A glutamate in a surface loop, with a proline and an alanine nearby and two helices off to one side, marked the site for this nanobody. The target was HisH, a subunit of imidazole glycerol phosphate synthase from Shouchella clausii. Every structure and binding effect described here was computed, and none was measured.

The target sequence was: MIGIIDYGMGNLHSVSKALERLAIPYFISSDGEELAKAKALILPGVGAFPDAMNILTQTNVQPFLDNWVAENKPLLGICLGMQLLFESSNEHQPTAGLGYLPGRVERFSGTTAEGHAYKVPHMGWNKLEFHRPTPLTEGVPDGYVYFVHSYVVRTETDIVVASSDYYQSVPAIVQKGQVYGMQFHPEKSSTVGMALLKRFGQLVEGN

The starting nanobody was: DVQLQASGGGSVQAGGSLRLSCVASQNISSIVLAGWYRQVPGSQRERVALIKSGGTIYAGSVEGRFTISRDNAKNSIYLQMNNLKPEDSAVYYCRALITSDYWGQGTQVTVSS

Co-folded model of the target and the binder:
Amino acid sequence: MIGIIDYGMGNLHSVSKALERLAIPYFISSDGEELAKAKALILPGVGAFPDAMNILTQTNVQPFLDNWVAENKPLLGICLGMQLLFESSNEHQPTAGLGYLPGRVERFSGTTAEGHAYKVPHMGWNKLEFHRPTPLTEGVPDGYVYFVHSYVVRTETDIVVASSDYYQSVPAIVQKGQVYGMQFHPEKSSTVGMALLKRFGQLVEGN
Amino acid sequence: DVQLQASGGGSVQAGGSLRLSCVASQNISSIVLAGWYRQVPGSQRERVALIKSGGTIYAGSVEGRFTISRDNAKNSIYLQMNNLKPEDSAVYYCRALITSDYWGQGTQVTVSS
Repeated sequence: MIGIIDYGMGNLHSVSKALERLAIPYFISSDGEELAKAKALILPGVGAFPDAMNILTQTNVQPFLDNWVAENKPLLGICLGMQLLFESSNEHQPTAGLGYLPGRVERFSGTTAEGHAYKVPHMGWNKLEFHRPTPLTEGVPDGYVYFVHSYVVRTETDIVVASSDYYQSVPAIVQKGQVYGMQFHPEKSSTVGMALLKRFGQLVEGN
Repeated sequence: DVQLQASGGGSVQAGGSLRLSCVASQNISSIVLAGWYRQVPGSQRERVALIKSGGTIYAGSVEGRFTISRDNAKNSIYLQMNNLKPEDSAVYYCRALITSDYWGQGTQVTVSS
């Protein structure tokens, strides 16, 4: 059973609907004792990095997650939830993240090396480029996923499972051990997104 | 404007110890996080250790051997490195996130076999 972390920031309905469509058992909770009973956790998120980190700290979700990750249990961050897994963000104000993954979150510059402007946020469908095989991506078809973000992760190449190209390399799927991240919205990414969520559910059942 | 001065590097044989220091030009009690990173020429800079209000985080390759700490009274961030290996040879950079991201100039660590 997958636990979706409800910390007050995120469209939990879209993720829940996707899991229901895949017939993956799930529950939603803000309580660490209930969440501890899950086989894996999903950390969703929309909105600002500092607001999310403030909530995670004030509601004691962060200490719970620290222990969850230290016990090597599966955690998937989606969109903002992926970014929170990193060391820091400069969104609005410098803010420390959960720090489970090496790297930091910075805004797209909005300007190419040649000086041409480009639109921020990165919004729309974009192709995934898979870089290394992992159980999470096994059998997942090539294709497009839906992005909507103004801030992008800078991280080590060895944790980047898949990327997209938007005037720079965009880490789209990351993994280190049992910590996973997806910058796009798999619940809104049609065939590819549903295949990825299905694989995550299968990995959880195999544990 | 904050300046970070890294020091304490040097040459040491495998199994030895070094202590890196990073002194900030201003009060560091408001630090959001601090860390030590290392880089071998031609490679990406990699995280070695991070210290923040929630605790410390270490790269797996150094866990149990390295300890990050800070001393607000001395405006300093430290990295105690024990049981050093040749693979630990790199330039070590300190980082402090305050009003923005600040980086030290680096200090060379060389571990001979």

Residues are numbered sequentially along each chain, without an antibody numbering scheme. At the outset, the binder's Tyr37, Arg47 and Arg95 gathered around that glutamate, the target's Glu87. Binder Val32 and Leu33 lay against the target loop from Pro94 to Ala96, and binder Asp101 formed a salt bridge with target Arg104. Each variant was made from, and compared with, the best design so far, which we will call the template. All mutations were in the binder.

We began with p.Leu33Asp, which was predicted to bind far more weakly. In CDR1, the leucine had rested on target Ala96, and with aspartate the model could not place the nanobody reliably. A plausible reading is that a nonpolar contact had been traded for a negative charge uncomfortably near target Glu87.

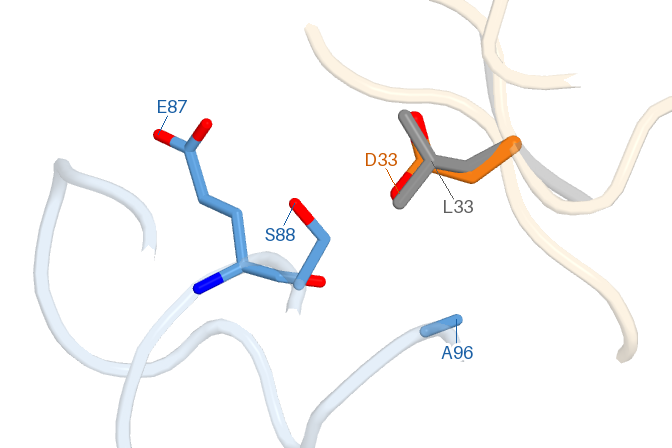
The p.Leu33Asp variant is laid onto the template's pose near target Glu87, Ser88 and Ala96, with the old side chain gray, the new one orange and target residues blue. Dashes in these pictures mark polar contacts in a single prediction; the discussion ignores those that don't recur across predictions.

The pair p.Gly54Arg + p.Thr99Asp was predicted to be harmless, though no real help. Gly54 in CDR2 had only grazed target Gln62 and Asp66, and the arginine found no lasting partner. In CDR3, aspartate brushed target Pro94 much as threonine had. Binder Lys52 picked up hydrogen bonds to the backbone of target Gly97 and Leu98, but the template stayed as it was.

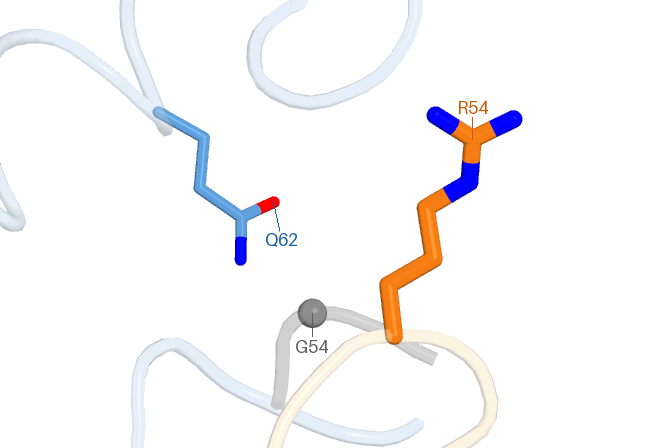
The p.Gly54Arg mutation is shown with target Gln62.

With p.Leu33Tyr + p.Ile98Tyr, the nanobody was much less likely to bind, by the model. Leucine's contact with target Ala96 and the light touch of CDR3's Ile98 on target Pro94 gave way to an uncertain placement. An aromatic ring may have been too bulky at position 33, although either tyrosine could have been responsible.

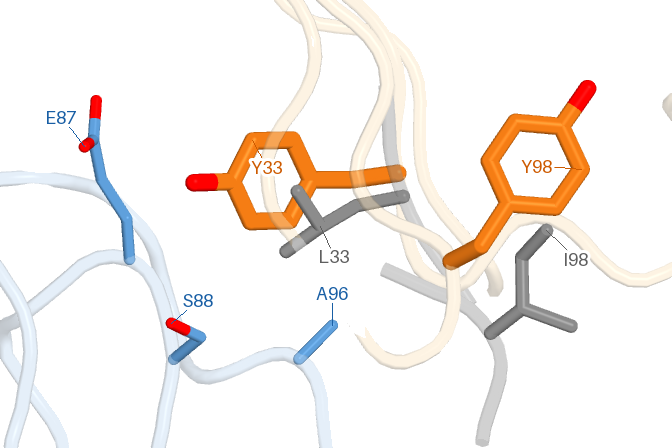
The p.Leu33Tyr + p.Ile98Tyr variant is shown near target Glu87, Ser88 and Ala96.

Next came p.Leu33Arg + p.Leu97Ile, predicted to weaken binding greatly. The two leucines had packed against target Ala96 and Pro94, respectively, and no dependable complex emerged without them. One might expect arginine to suit the nearby target Glu87, but any such attraction failed to rescue this pair.

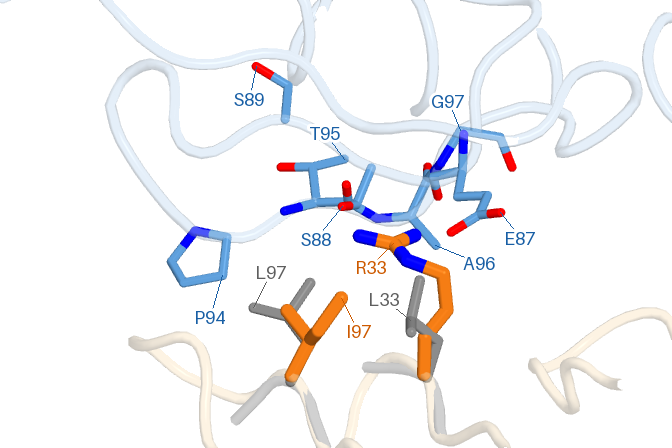
The p.Leu33Arg + p.Leu97Ile variant is laid onto the template's pose beside target Glu87 to Ser89 and Pro94 to Gly97.

The combination p.Leu33Val + p.Ile98Lys was predicted to be very harmful. Again the model settled on no clear arrangement. Valine kept the nonpolar character but may have been too short to reach target Ala96, while lysine put a charge where isoleucine had skimmed target Pro94. Their effects could not be separated.

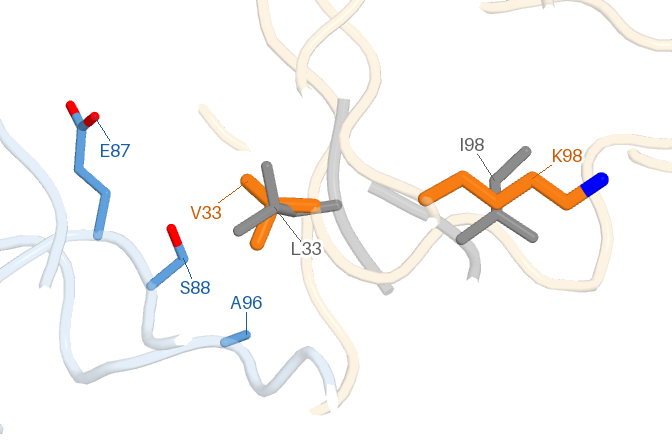
The p.Leu33Val + p.Ile98Lys variant is shown near target Glu87, Ser88 and Ala96.

The single mutation p.Lys52Arg was predicted to bind more tightly. Lysine in CDR2 had simply lain against target Ala96. Arginine kept that contact while adding a salt bridge to target Asp66 and a hydrogen bond to the backbone of target Leu98. Its broad guanidinium group can serve several partners at once, which probably explains the gain.

The neighbors shifted too: binder Ser53 made a backbone hydrogen bond to target Gln62, and binder Ile57 settled on target Tyr100. In the framework, Gln44 lost its hydrogen bond to target Thr157, and Arg47 lost its packing on Glu87 but kept the salt bridge. This variant became the template.

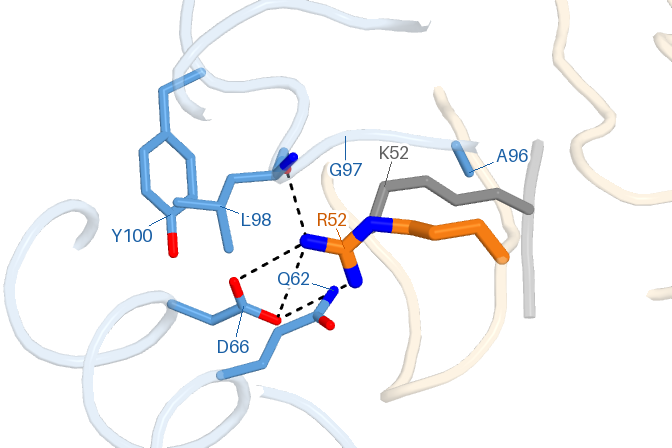
The p.Lys52Arg mutation is shown among target Gln62, Asp66, Ala96, Gly97, Leu98 and Tyr100.

Adding p.Ser53Pro + p.Leu97Val was predicted to be helpful. Proline preserved serine's backbone hydrogen bond to target Gln62. Leu97 by now only brushed target Ser88, and valine did the same, while binder Leu50 gained packing on target Gly99. Proline might have steadied CDR2, but the contacts offered little explanation, and neither mutation could be credited alone. Both were carried forward.

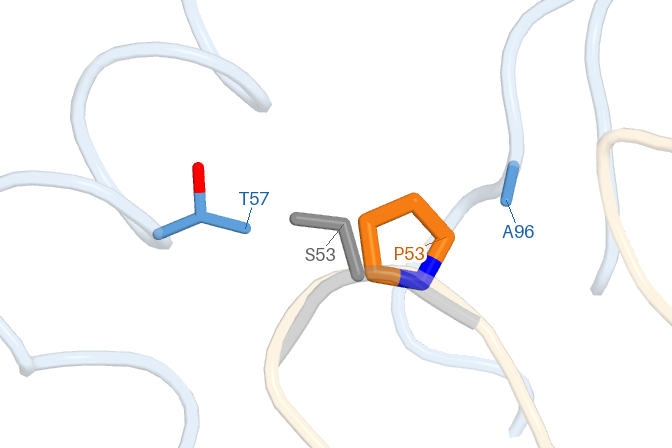
The p.Ser53Pro mutation is shown with target Thr57 and Ala96.

The model then found p.Pro53Arg + p.Thr56Ala more likely to bind. Arginine retained the backbone bond to target Gln62 and reached helical Asn54 and Thr57 of the target, packing against both and hydrogen bonding to them. Alanine, like threonine before it, hardly met target Asp66. Elsewhere, binder Ile57 gained packing on Asp66, while binder Arg95 came close to the like charge of target Arg104. A long polar side chain reaching the helix was an appealing explanation, though it was not tested alone. The pair entered the template.

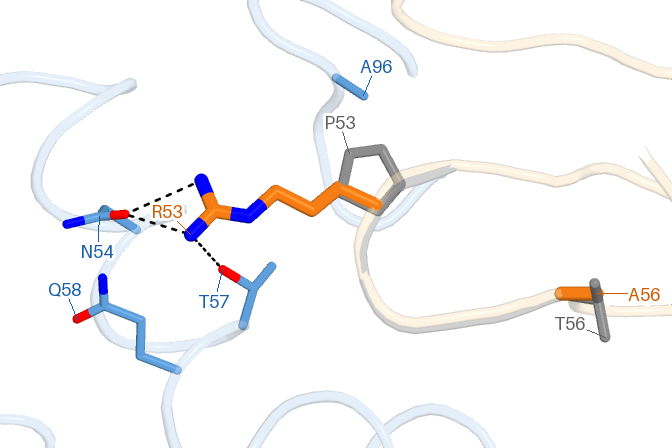
The p.Pro53Arg + p.Thr56Ala variant is shown beside target Asn54, Thr57, Gln58 and Ala96.

On that background, p.Val97Lys was predicted to weaken binding sharply. Valine had made only glancing contact with target Ser88, yet lysine left the model without a convincing complex. Perhaps another positive charge was unwelcome near binder Arg95 and target Arg104.

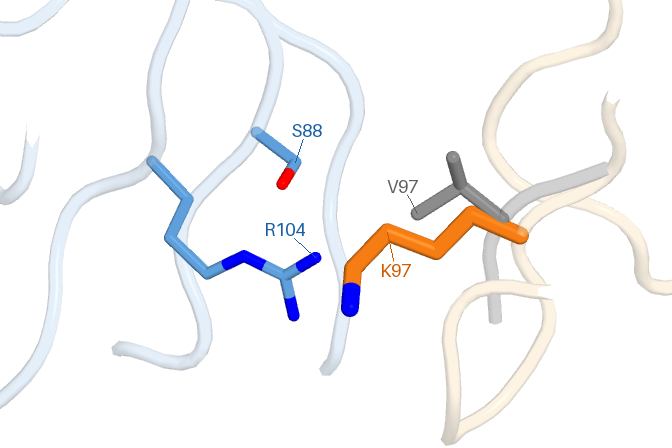
The p.Val97Lys variant is laid onto the template's pose near target Ser88 and Arg104.

Far weaker binding was predicted for p.Arg52Leu + p.Arg53Ser. Together these removed the side chains that had bridged to target Asp66 and bonded to target Leu98, Asn54 and Thr57, and the placement became unreliable. Serine had been tolerated at position 53 earlier, which cast suspicion on the leucine without proving the case.

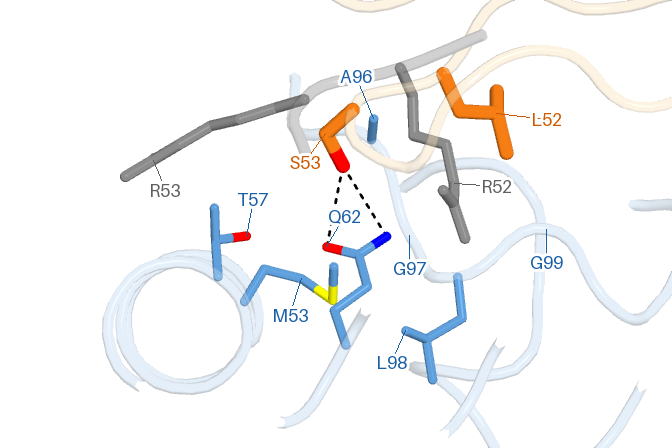
The p.Arg52Leu + p.Arg53Ser variant is shown near target Met53, Thr57, Gln62 and Ala96 to Gly99.

The variant p.Ala56Ile + p.Val97Tyr was predicted to bind more weakly. Isoleucine remained at the fringe of target Asp66, whereas tyrosine packed on target Ser88 and Pro94, more than valine had managed. The close approach of binder Arg95 to target Arg104 also disappeared. However, binder Ile57 moved from target Tyr100 to Gly99, and binder Thr99 lost a backbone hydrogen bond it had acquired with Arg104. Extra contact in one place seemed to have cost fit in others.

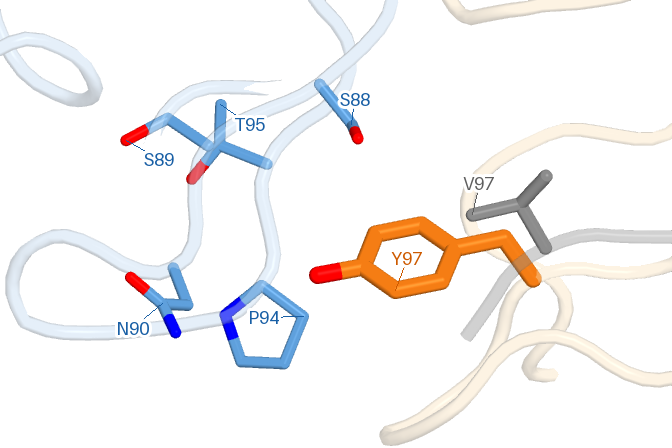
The p.Val97Tyr mutation is shown with target Ser88, Ser89, Asn90, Pro94 and Thr95.

Back in CDR1, p.Leu33Gln was predicted to be harmful. In this template, leucine packed on both Glu87 and Ala96 of the target. Glutamine replaced that packing with a hydrogen bond to the Glu87 backbone, apparently a poor exchange. Taken with the earlier variants, this suggested that leucine's shape and nonpolar surface both mattered.

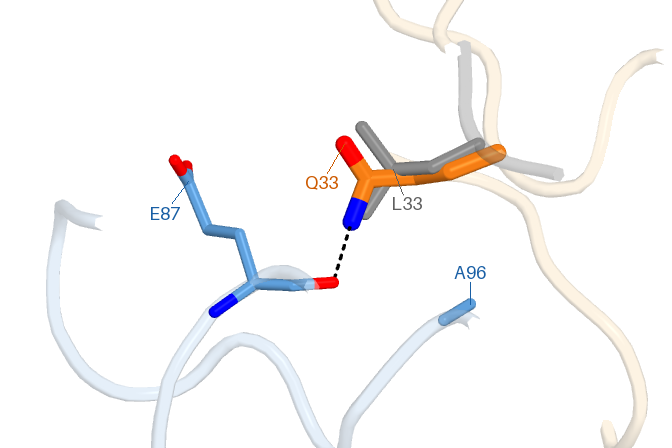
The p.Leu33Gln mutation is shown with target Glu87 and Ala96.

By the model, p.Val32Gly + p.Arg52Asn made binding far less likely. Glycine had no side chain to cover target Pro94 and Thr95 as valine had. Asparagine was shorter than arginine and lacked the charge for a salt bridge to target Asp66. With both regions altered, no trustworthy complex appeared, and the blame could not be divided.

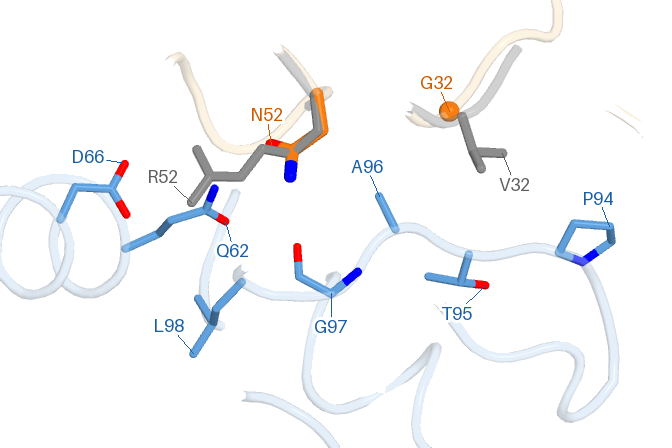
The p.Val32Gly + p.Arg52Asn variant is laid onto the template's pose beside target Gln62, Asp66 and Pro94 to Leu98.

A large weakening of binding was predicted for p.Asp101Trp. Tryptophan in CDR3 packed against target Glu87 and Arg104 but gave up aspartate's salt bridge to the latter. Binder Thr99 also lost its bond to Arg104, Val32 its packing on target Thr95, and Arg53 its packing on target Asn54, although Ile57 gained contact with target Gly99. The ring evidently could not stand in for the charge, and its bulk may have nudged the whole interface.

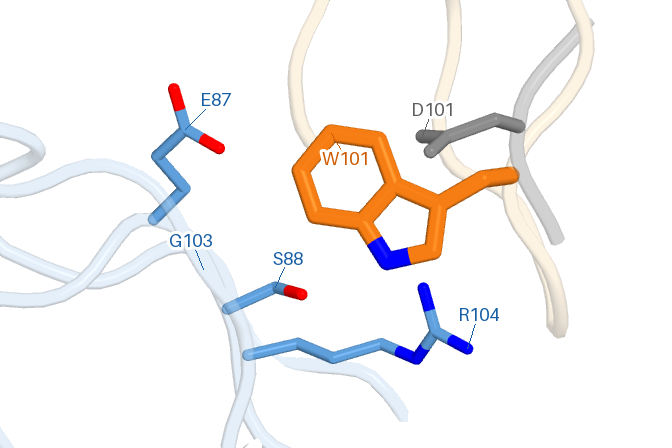
The p.Asp101Trp mutation is shown with target Glu87, Ser88, Gly103 and Arg104.

The pair p.Ile57Val + p.Thr99Asp was predicted to bind much more weakly. Valine still touched target Tyr100 but no longer packed on Asp66. Aspartate gave up threonine's packing on target Pro94 and its backbone bond to Arg104. Binder Val32 and Arg53 again lost packing, and new contacts from framework Arg47 to the target's Tyr100 backbone and from Leu50 to Glu87 did not compensate. The same aspartate had appeared in a harmless pair earlier, when position 99 was less engaged, so either the valine or the changed context could have mattered.

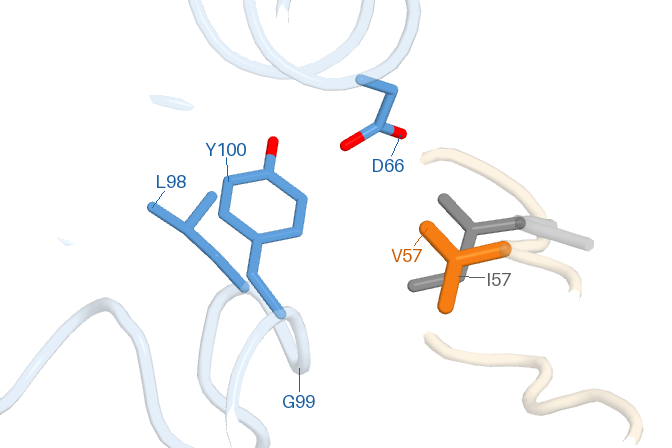
The p.Ile57Val mutation is shown with target Asp66, Leu98, Gly99 and Tyr100.

The best design overall therefore carried p.Lys52Arg + p.Ser53Arg + p.Thr56Ala + p.Leu97Val. It had a confidently modelled interface and was predicted to bind far more tightly than the starting nanobody.

Its sequence was: DVQLQASGGGSVQAGGSLRLSCVASQNISSIVLAGWYRQVPGSQRERVALIRRGGAIYAGSVEGRFTISRDNAKNSIYLQMNNLKPEDSAVYYCRAVITSDYWGQGTQVTVSS

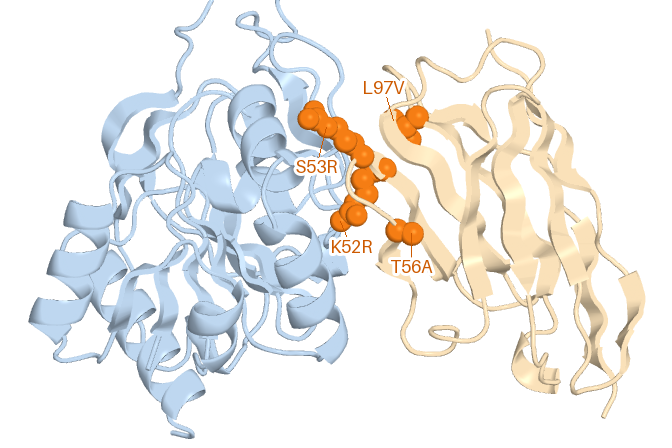
The whole final complex is shown with the target pale blue, the binder pale orange and the side chains that differ from the start as orange spheres.

So what did this target want? The predictions favored complementary charges: binder Arg52 against target Asp66, binder Asp101 against target Arg104, and binder Arg47 and Arg95 around target Glu87, although these last two were never mutated. They also favored a design with arginine at binder position 53, reaching target Asn54 and Thr57.

Between the charges, the model preferred modest nonpolar side chains, above all binder Leu33 on target Glu87 and Ala96. The evidence for binder Val32 on target Pro94 and Thr95, Ile57 on target Asp66 and Tyr100, and Thr99 on target Pro94 was less direct, coming from paired mutations. The predictions argued against replacing Leu33, against giving up either salt bridge at positions 52 and 101, and against lysine, or possibly a bulky ring, at position 97. New contacts were no bargain when they displaced the ones already there.